# Mutational analysis of an antibody Fv against an ArsR-type protein

The starting design is an antibody Fv modelled against helices, strands and loops of an HTH arsR-type domain-containing protein from Bacillota. All structures and effects described here are computed, and none has been measured.

Target sequence: MDVAHAQVDVQELADLFKVLGDPTRIRIVQQLLNKEMCVTDIAESMGMGQSAISHQLRVLRQARLVTFRKEGKTVMYSLNDEHVVMLLSQGIEHVSHQ

Starting design: VH: EVQLVESGGGLVQPGGSLRLSCAASGFSISNNLIHWVRQAPGKGLEWVGWIYTYIGRADYADSVKGRFTISADTSKNTAYLQMNSLRAEDTAVYYCARLFDGDNYWGQGTLVTVSS VL: DIQMTQSPSSLSASVGDRVTITCRASQDIYKTLAWYQQKPGKAPKLLIYSASTLHSGVPSRFSGSGSGTDFTLTISSLQPEDFATYYCQQYEIRSYTFGQGTKVEIK

Folding the sequences together gives this model.
Amino acid sequence: MDVAHAQVDVQELADLFKVLGDPTRIRIVQQLLNKEMCVTDIAESMGMGQSAISHQLRVLRQARLVTFRKEGKTVMYSLNDEHVVMLLSQGIEHVSHQ
Amino acid sequence: EVQLVESGGGLVQPGGSLRLSCAASGFSISNNLIHWVRQAPGKGLEWVGWIYTYIGRADYADSVKGRFTISADTSKNTAYLQMNSLRAEDTAVYYCARLFDGDNYWGQGTLVTVSS
Amino acid sequence: DIQMTQSPSSLSASVGDRVTITCRASQDIYKTLAWYQQKPGKAPKLLIYSASTLHSGVPSRFSGSGSGTDFTLTISSLQPEDFATYYCQQYEIRSYTFGQGTKVEIK
């Protein structure tokens, strides 16, 4: 992508980073970088209630940061696409000095 | 110039194994997803899986999970597709590809034939 | 799993015709969709990504539209070199999937 010449909605970009600017949502997204997870597994990993995690996933889905698929009767969440994977990976590299 | 070159295709018996290679040049695989896509003779395109070596993660289509493994050697800028427990329906041209918006590059493909 | 259903599976058209191919996703994929052209014996070529963004070097007679679950590839005036098979592909991570293809033949 030619980032310098991209036609970007600055408000939409700012809103994306506002959604990511939450420690709970960052922890969820970081876990999904490693593997696909259902709500129950995310909730257990974070020590939070399933209702609270479902709410966070809805916010993340509305921002197109996560997506889901059905695996039998279970809904499995993952990062939405490669752009989200790259964005998170680069952010982690930056703060981790890798 | 970006290039992807597959190799390692051939004839193999059902139940057998084969390892394909995807040598990349013009970009580094260490921070890019590399995909495998296959096409059975006269059929459509079927995504097989991808690898992202930066985090050591690979994912697979349901049709190949448990039988195929994607790996990479970043020092050789090469991805691999290890195919085990091969079946007749795995017969296809196998492509490796970079599929990231306008960064869309495919190899020439390598033919895998699974038959007795 | 996200299923991608193309329509029609094949069509016959004359040079100069307007051709429309549709692609339907089994769940909301927003604009995470690409269109490819493939000629026999060759790897696919990208035409459109992000539902409507024309890839560099692709003729302006190709256009894409749609969001959510319903997407369209349009060729505004079919040319002889456009006889090929066309595929849509969703690329949300975890389950990249292609439509079954649409073969465009000369009438």
């Amino acid at each position: 992508m030619d980032v310098a010449h991209a036609q970007v909605d600055v408000q939409e970009l700012a809103d994306l980073f506002k959604v990511l600017g939450d420690p709970t949502r960052i922890r969820i997204v970081q876990q999904l970088l490693n593997k696909e997870m259902c709500v129950t597994d995310i909730a257990e990993s974070m020590g939070m209630g399933q209702s609270a995690i479902s709410h966070q996933l809805r916010v993340l889905r509305q921002a197109r940061l996560v997506t889901f698929r059905k695996e039998g009767k279970t809904v499995m969440y993952s990062l939405n696409d490669e752009h989200v994977v790259m964005l998170l990976s680069q952010g982690i590299e930056h703060v981790s000095h890798q | 110039e970006v290039q992807l070159v597959e190799s390692g295709g051939g004839l193999v018996q059902p139940g057998g194994s084969l390892r394909l290679s995807c040598a990349a040049s013009g970009f580094s695989i260490s921070n890019n997803l590399i995909h495998w896509v296959r096409q059975a003779p006269g059929k459509g395109l079927e995504w097989v899986g991808w690898i992202y070596t930066y985090i050591g993660r690979a994912d697979y289509a349901d049709s190949v999970k448990g039988r195929f493994t994607i790996s990479a050697d970043t020092s050789k800028n090469t991805a691999y597709l290890q195919m085990n427990s091969l079946r007749a329906e795995d017969t296809a041209v196998y492509y490796c590809a970079r599929l990231f918006d306008g960064d869309n590059y495919w190899g020439q493909g390598t033919l895998v034939t699974v038959s007795s | 799993d996200i299923q991608m259903t193309q329509s029609p599976s094949s069509l016959s058209a004359s040079v100069g015709d307007r051709v429309t191919i549709t692609c339907r996703a089994s769940q909301d994929i927003y604009k995470t969709l690409a269109w490819y052209q493939q000629k026999p014996g060759k790897a696919p070529k990208l035409l459109i990504y992000s539902a409507s963004t024309l890839h560099s070097g692709v003729p302006s007679r190709f256009s894409g539209s749609g969001s959510g679950t319903d997407f369209t590839l349009t060729i505004s005036s079919l040319q002889p070199e456009d006889f090929a098979t066309y595929y849509c592909q969703q690329y949300e991570i975890r389950s990249y999937t292609f439509g079954q293809g649409t073969k465009v033949e000369i009438k």

Numbering is sequential along each chain, and antibody residues are marked VH or VL. The VH loops lie along the target helix spanning E82 to E93, with CDR-H2 also reaching target L32 to K35. CDR-L3 covers target L79 to V85 and meets E36, R61 and T67, while CDR-L1 touches target R61, R64 and F68. Each mutant is made from the current lead, initially this design.

Mutant 1 combines VH Y52R, VH D101S and VL R94Y. The tyrosine rests on target V85, M86 and S89, the aspartate hydrogen-bonds to target H83, and the arginine pairs with target E36. The predicted consequence for complex formation is a large loss. No reliable pose emerges. A charge on the largely nonpolar helix face may be responsible, although two polar contacts are also at stake.

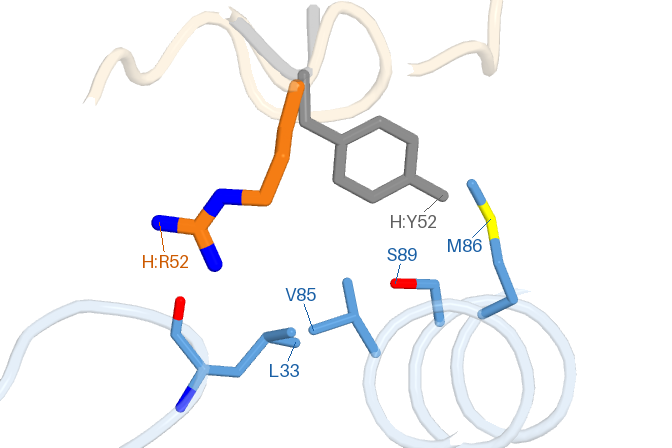
VH Y52R overlaid on the earlier pose, with the old side chain gray, the new one orange, and target L33, V85, M86 and S89 blue. Dashes in these pictures mark polar contacts in a single prediction; the discussion ignores those that don't recur across predictions.

Mutant 2 carries VL E92Q in CDR-L3, where the glutamate forms a salt bridge with target R61 and a hydrogen bond with T67. The modelled interface is likely better, and this mutant becomes the current lead. Glutamine gives up the salt bridge but bonds to both target T67 and N80. An amide can donate as well as accept hydrogen bonds, which probably suits these neutral partners.

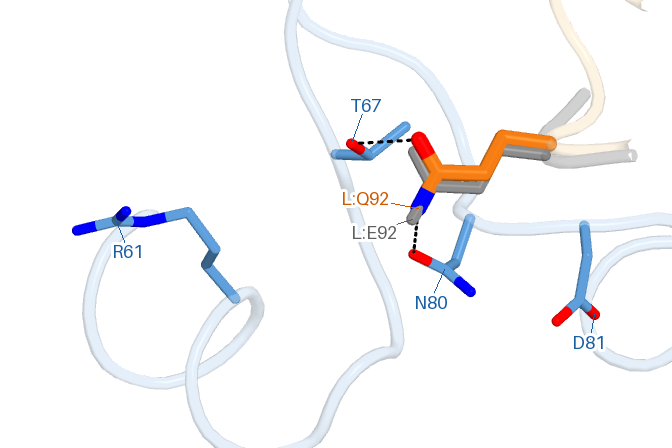
VL E92Q with target R61, T67, N80 and D81.

Mutant 3 combines VH R57G, VL Y30R and VL Y96F. VH R57 hydrogen-bonds to the backbone of target L32 and L33, VL Y30 lies against target R64, and VL Y96 grazes target E82. Together the mutations weaken predicted affinity. Glycine loses the backbone bonds, and the new arginine puts a positive charge beside target R64. Either could account for the decline.

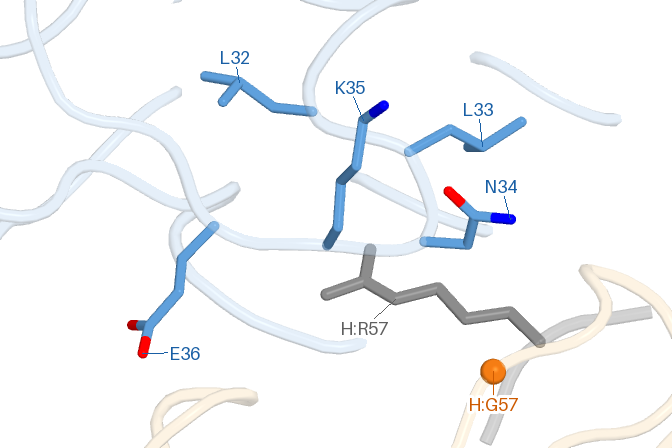
VH R57G beside target L32 through E36.

Mutant 4 makes three VH mutations, L33M, G56D and D101S. The leucine contacts target E82, the glycine has no stable partner, and the aspartate bonds to target H83. In the model, the set seems to diminish affinity. Methionine and serine retain their partners, and VH D56 finds none. However, VH Y52, Y54 and R57 each lose some packing, perhaps because replacing the flexible glycine disturbs CDR-H2.

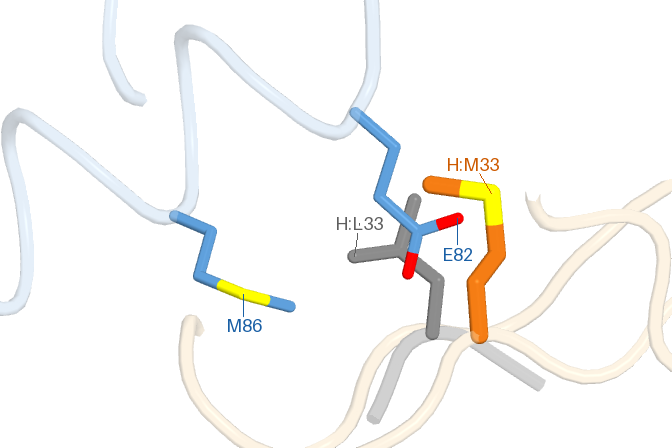
VH L33M with target E82 and M86.

Mutant 5 pairs VH Y52V with VL Y91D. The first tyrosine covers target V85, M86 and S89, and the second brushes target D81. The computed effect on association is a large loss, with no dependable pose. Valine may be too short to cover the helix, and the added carboxylate may be repelled by target D81.

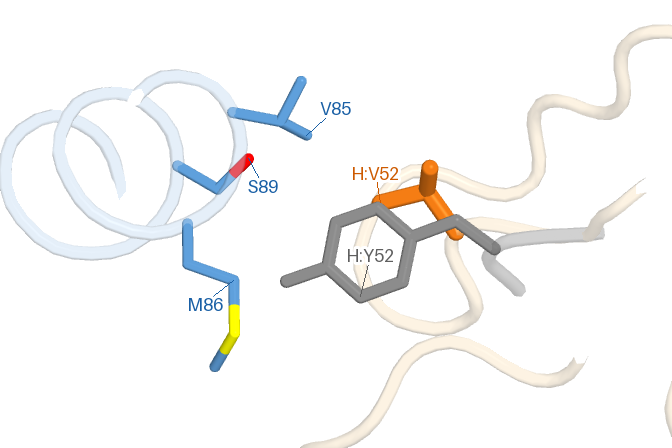
VH Y52V with target V85, M86 and S89.

Mutant 6 carries VL I93H alone. This CDR-L3 isoleucine nestles among target L79, N80, D81, E82 and V85, and its backbone bonds to that of N80. The interface is predicted to be far worse than that of the current lead, and the Fv cannot be placed with confidence. A flat, polar imidazole probably fits poorly where a branched aliphatic group sits.

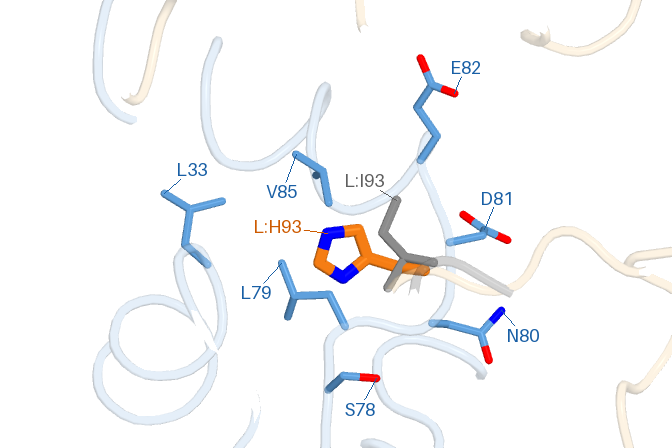
VL I93H among target L33, S78 through E82, and V85.

Mutant 7 combines VH L33M, VL Q92S and VL Y96S. The leucine and, marginally, the tyrosine touch target E82, while the glutamine bonds to target T67 and N80. The combination weakens modelled affinity. Methionine reaches target V85 and VH H35 gains a bond to target E82, but neither serine makes a firm contact. Losing the glutamine's hydrogen bonds may outweigh those gains.

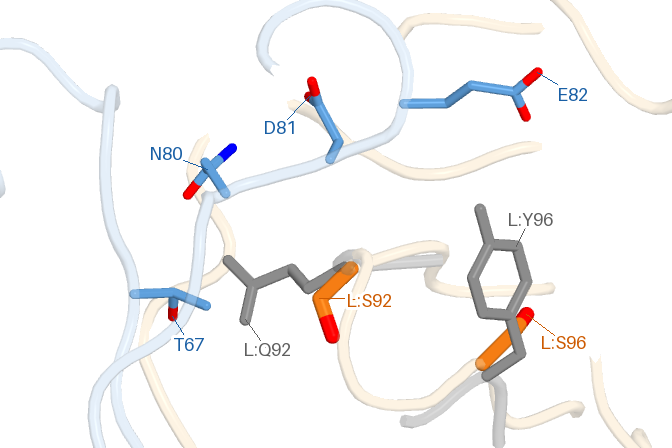
VL Q92S and VL Y96S with target T67, N80, D81 and E82.

Mutant 8 carries VH L33K in CDR-H1, where leucine lies against target E82. This mutation seems to diminish predicted affinity sharply, and no trustworthy pose remains. Although lysine could in principle pair with the glutamate, the site also borders target V85 and M86. Burying a charge there probably costs more than an ion pair returns.

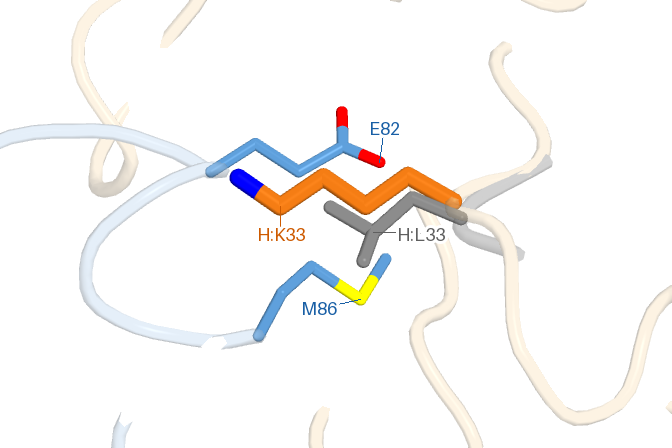
VH L33K overlaid on the earlier pose, with target E82 and M86.

Mutant 9 pairs VH L33F with VL R94N. The leucine contacts target E82, and the arginine forms a salt bridge with target E36 while lying near the positive R69. The predicted result is a gain in binding, and both mutations join VL E92Q in the current lead. Phenylalanine spans target E82, V85 and M86, VH H35 bonds to target E82, and asparagine makes only glancing contacts. Broader nonpolar packing and relief of charge repulsion may both contribute.

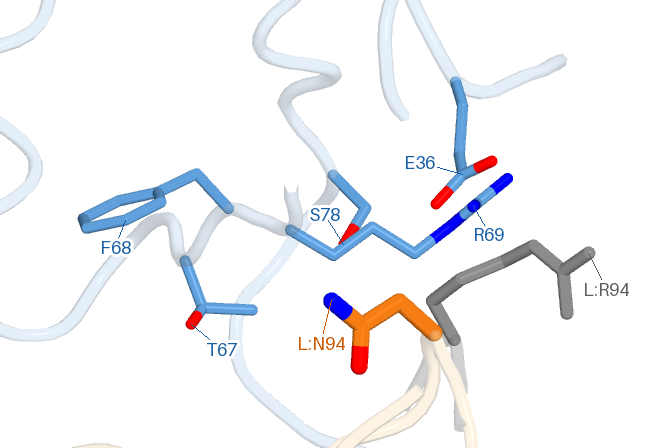
VL R94N with target E36, T67, F68, R69 and S78.

Mutant 10 combines VH Y54S, VL T32Y and VL Q92Y. VH Y54 rests on target S89 and bonds to E93, VL T32 skims target N80 and D81, and VL Q92 bonds to target T67 and N80. The computed interface is likely far worse than that of the current lead, and its geometry is unresolved. Two new rings may crowd target N80, while serine is probably too short to reach E93.

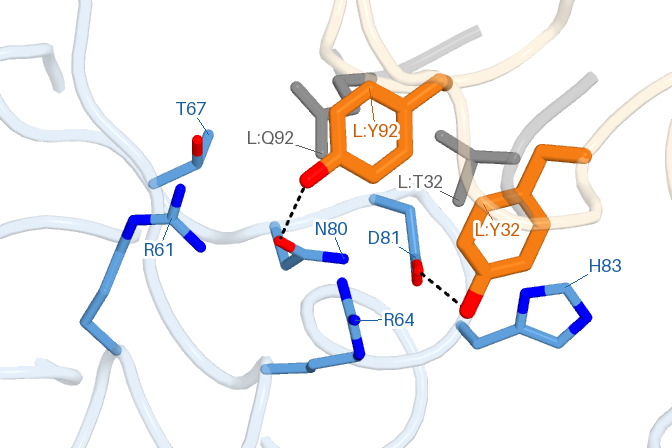
VL Q92Y and VL T32Y with target R61, R64, T67, N80, D81 and H83.

Mutant 11 carries VH N31D, at a CDR-H1 position in faint contact with target M86 and Q90. It leaves predicted affinity about as it is and is not retained. Aspartate only grazes target M86, suggesting that this peripheral site tolerates a negative charge without profiting from it.

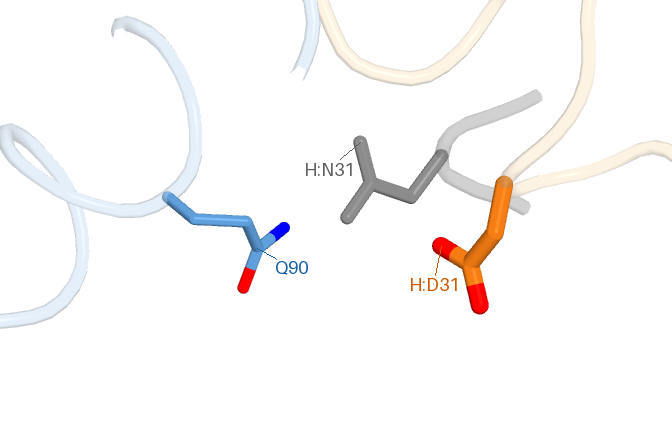
VH N31D beside target Q90.

Mutant 12 combines VH Y54H, VH F100R and VL Y96R. VH Y54 engages target S89 and E93, VH F100 in CDR-H3 covers target E82, H83 and M86, and VL Y96 now hydrogen-bonds to target E82. The set appears to diminish modelled affinity greatly, leaving no credible pose. As in mutant 8, positive charge near target E82 seems a poor substitute for packing, though no single mutation can be blamed.

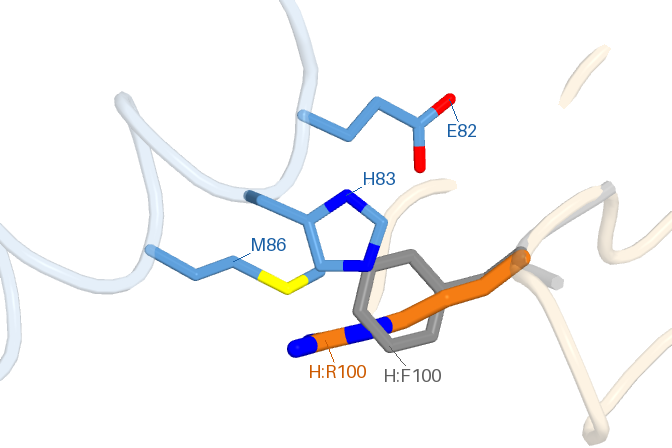
VH F100R overlaid on the earlier pose, with target E82, H83 and M86.

Mutant 13 combines VH R57D, VH F100D and VL D28N. The arginine lies along target L32 to K35, the phenylalanine covers target E82, H83 and M86, and VL D28 has no persistent contact in the current lead. The expected consequence for binding is a large loss, and the pose is undetermined. The new aspartates probably sacrifice packing while bringing negative charge toward target E36 and E82.

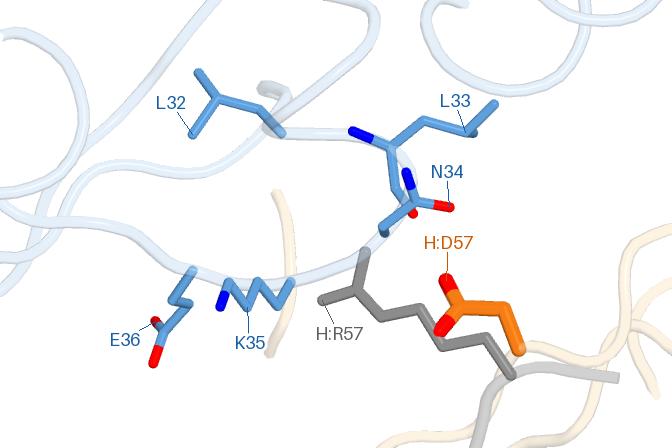
VH R57D overlaid on the earlier pose, with target L32 through E36.

Mutant 14 pairs VL I93L with the reversion VL N94R. The isoleucine sits against target L79 to E82, while the asparagine lightly touches target E36, T67 to R69, and S78. The predicted interface is about equal to that of the current lead, which stays unchanged. Leucine preserves the backbone bond to target N80 and most of the packing, and arginine returns beside target R69. This hints that VH F33 matters more in mutant 9, although the two mutations here could offset each other.

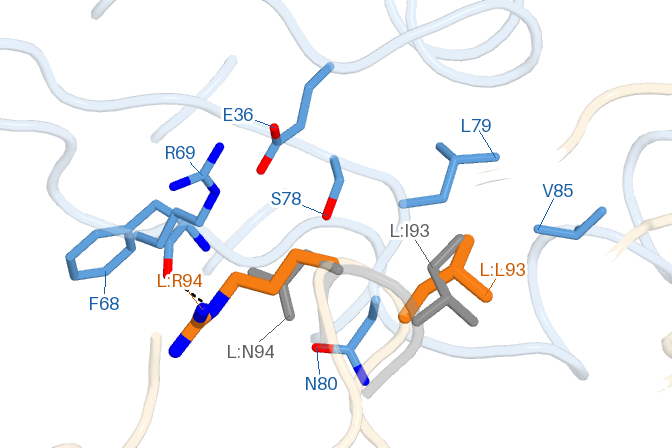
VL I93L and VL N94R with target E36, F68, R69, S78 through N80, and V85.

Mutant 15 makes three VH mutations, F33M, Y52F and R57I. The phenylalanine covers target E82, V85 and M86, the tyrosine bonds to target S89, and the arginine bonds to the target backbone at L32 and L33. These mutations weaken computed affinity. Methionine contacts only target E82, the tyrosine and arginine hydrogen bonds disappear, and VH H35 and VL Y96 release target E82. The cost is plausibly shared among these losses.

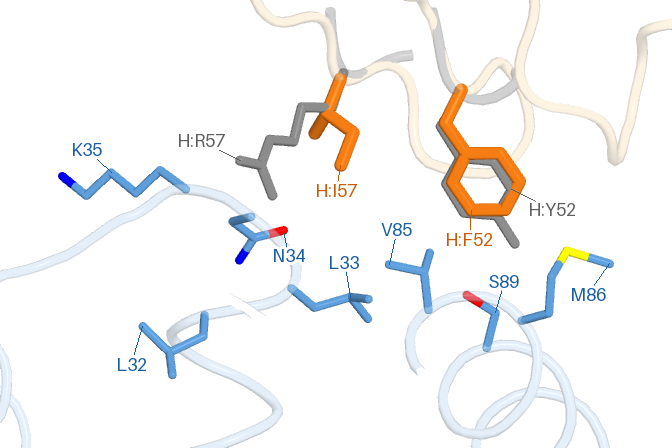
VH R57I and VH Y52F with target L32 through K35, V85, M86 and S89.

Mutant 16 makes three VL mutations, Y30G, H55N and I93L. The tyrosine leans on target R64, the CDR-L2 histidine has no stable contact, and the isoleucine sits against target L79 to E82. The set seems to enhance predicted affinity, and all three enter the current lead. Leucine reaches target V85, and VL D28 forms a salt bridge with target R64, possibly helped by removal of the nearby ring. VL N55 makes no lasting contact, and the individual contributions are unresolved.

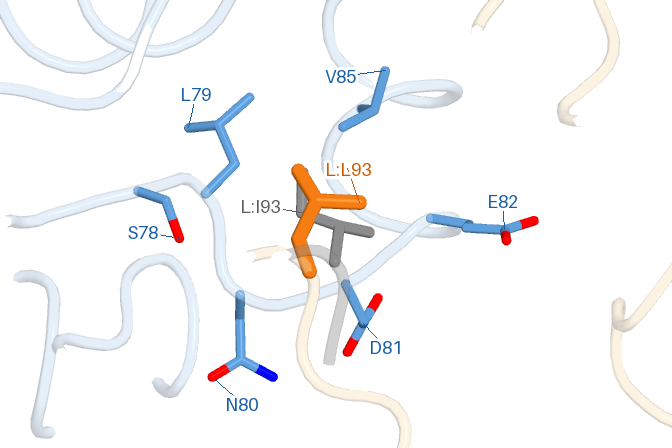
VL I93L with target S78 through E82 and V85.

Mutant 17 combines VH D101Y, VL L93F and VL Y96F. The aspartate bonds to target H83, the leucine fits among target L79, D81, E82 and V85, and the tyrosine bonds to target E82. The modelled effect on complex formation is a large loss. VL F93 loses the leucine's packing and its backbone bond to target N80, probably because the ring is too bulky. The other two residues touch their partners without hydrogen bonding.

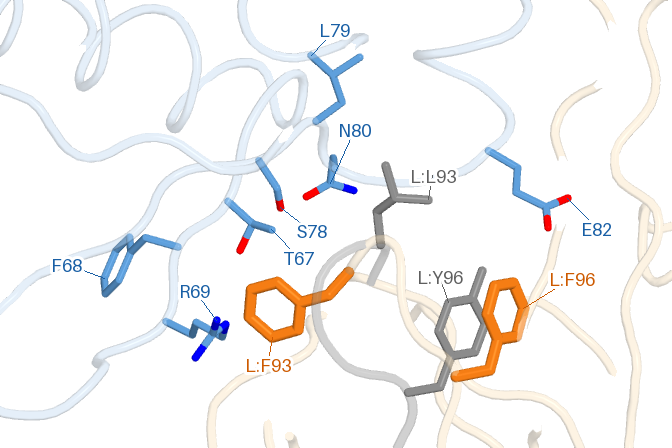
VL L93F and VL Y96F with target T67 through R69, S78 through N80, and E82.

Mutant 18 pairs VL Q27V with VL L93A. The glutamine bonds to the backbone of target F68, and the leucine contacts target L79, D81, E82 and V85. The predicted interface is likely far worse than that of the current lead. Valine loses the hydrogen bond, and alanine keeps only the backbone bond to target N80. An underfilled site at VL 93 is a plausible cause, alongside the lost CDR-L1 contact.

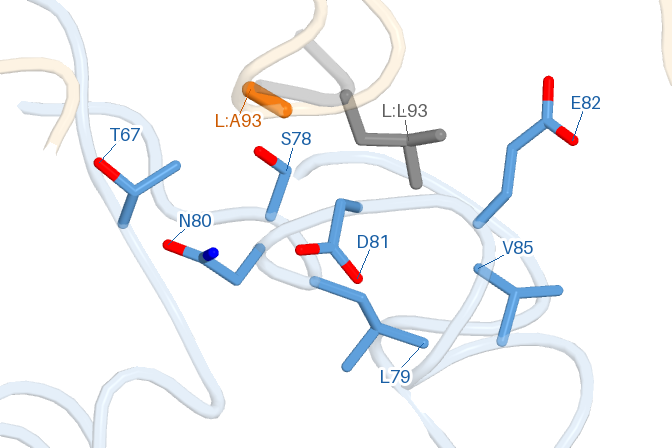
VL L93A with target T67, S78 through E82, and V85.

The best design overall is mutant 16, carrying VH L33F and VL Y30G, H55N, E92Q, I93L and R94N. It is predicted to be far better than the starting design, with moderate confidence in the modelled interface.

Final design: VH: EVQLVESGGGLVQPGGSLRLSCAASGFSISNNFIHWVRQAPGKGLEWVGWIYTYIGRADYADSVKGRFTISADTSKNTAYLQMNSLRAEDTAVYYCARLFDGDNYWGQGTLVTVSS VL: DIQMTQSPSSLSASVGDRVTITCRASQDIGKTLAWYQQKPGKAPKLLIYSASTLNSGVPSRFSGSGSGTDFTLTISSLQPEDFATYYCQQYQLNSYTFGQGTKVEIK

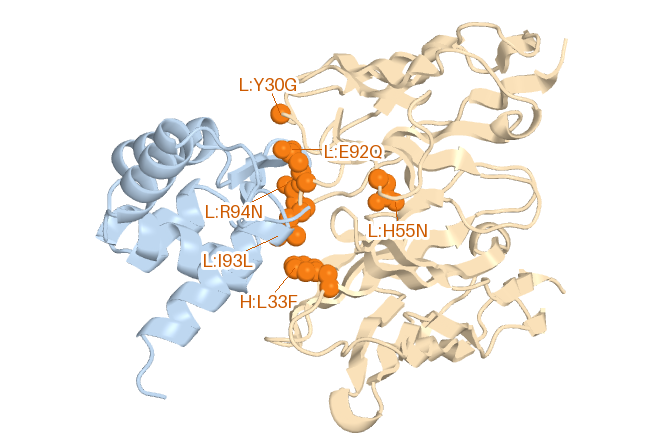
The final complex, with the target pale blue, the Fv pale orange, and side chains that differ from the start as orange spheres.

The predictions favor a binder centred on target L79 to M86. VL 93 suits leucine or isoleucine, filling the space by target L79 and V85 while its backbone bonds to N80. Aromatic residues at VH 33, 52, 54 and 100 cover the adjoining helix, and target E82 takes hydrogen bonds from VH H35 and VL Y96. Around this core, the favored polar contacts are VL Q92 with target T67 and N80, VH R57 with the target backbone at L32 and L33, and VL D28 with target R64.

The clearest things to avoid, each isolated in a single mutant, are histidine at VL 93 and lysine at VH 33. Less directly, the predictions for combined mutations disfavor very small or bulky residues at VL 93, charges in place of the helix-facing aromatics, and the loss of hydrogen bonds from VH R57 or VL Q92.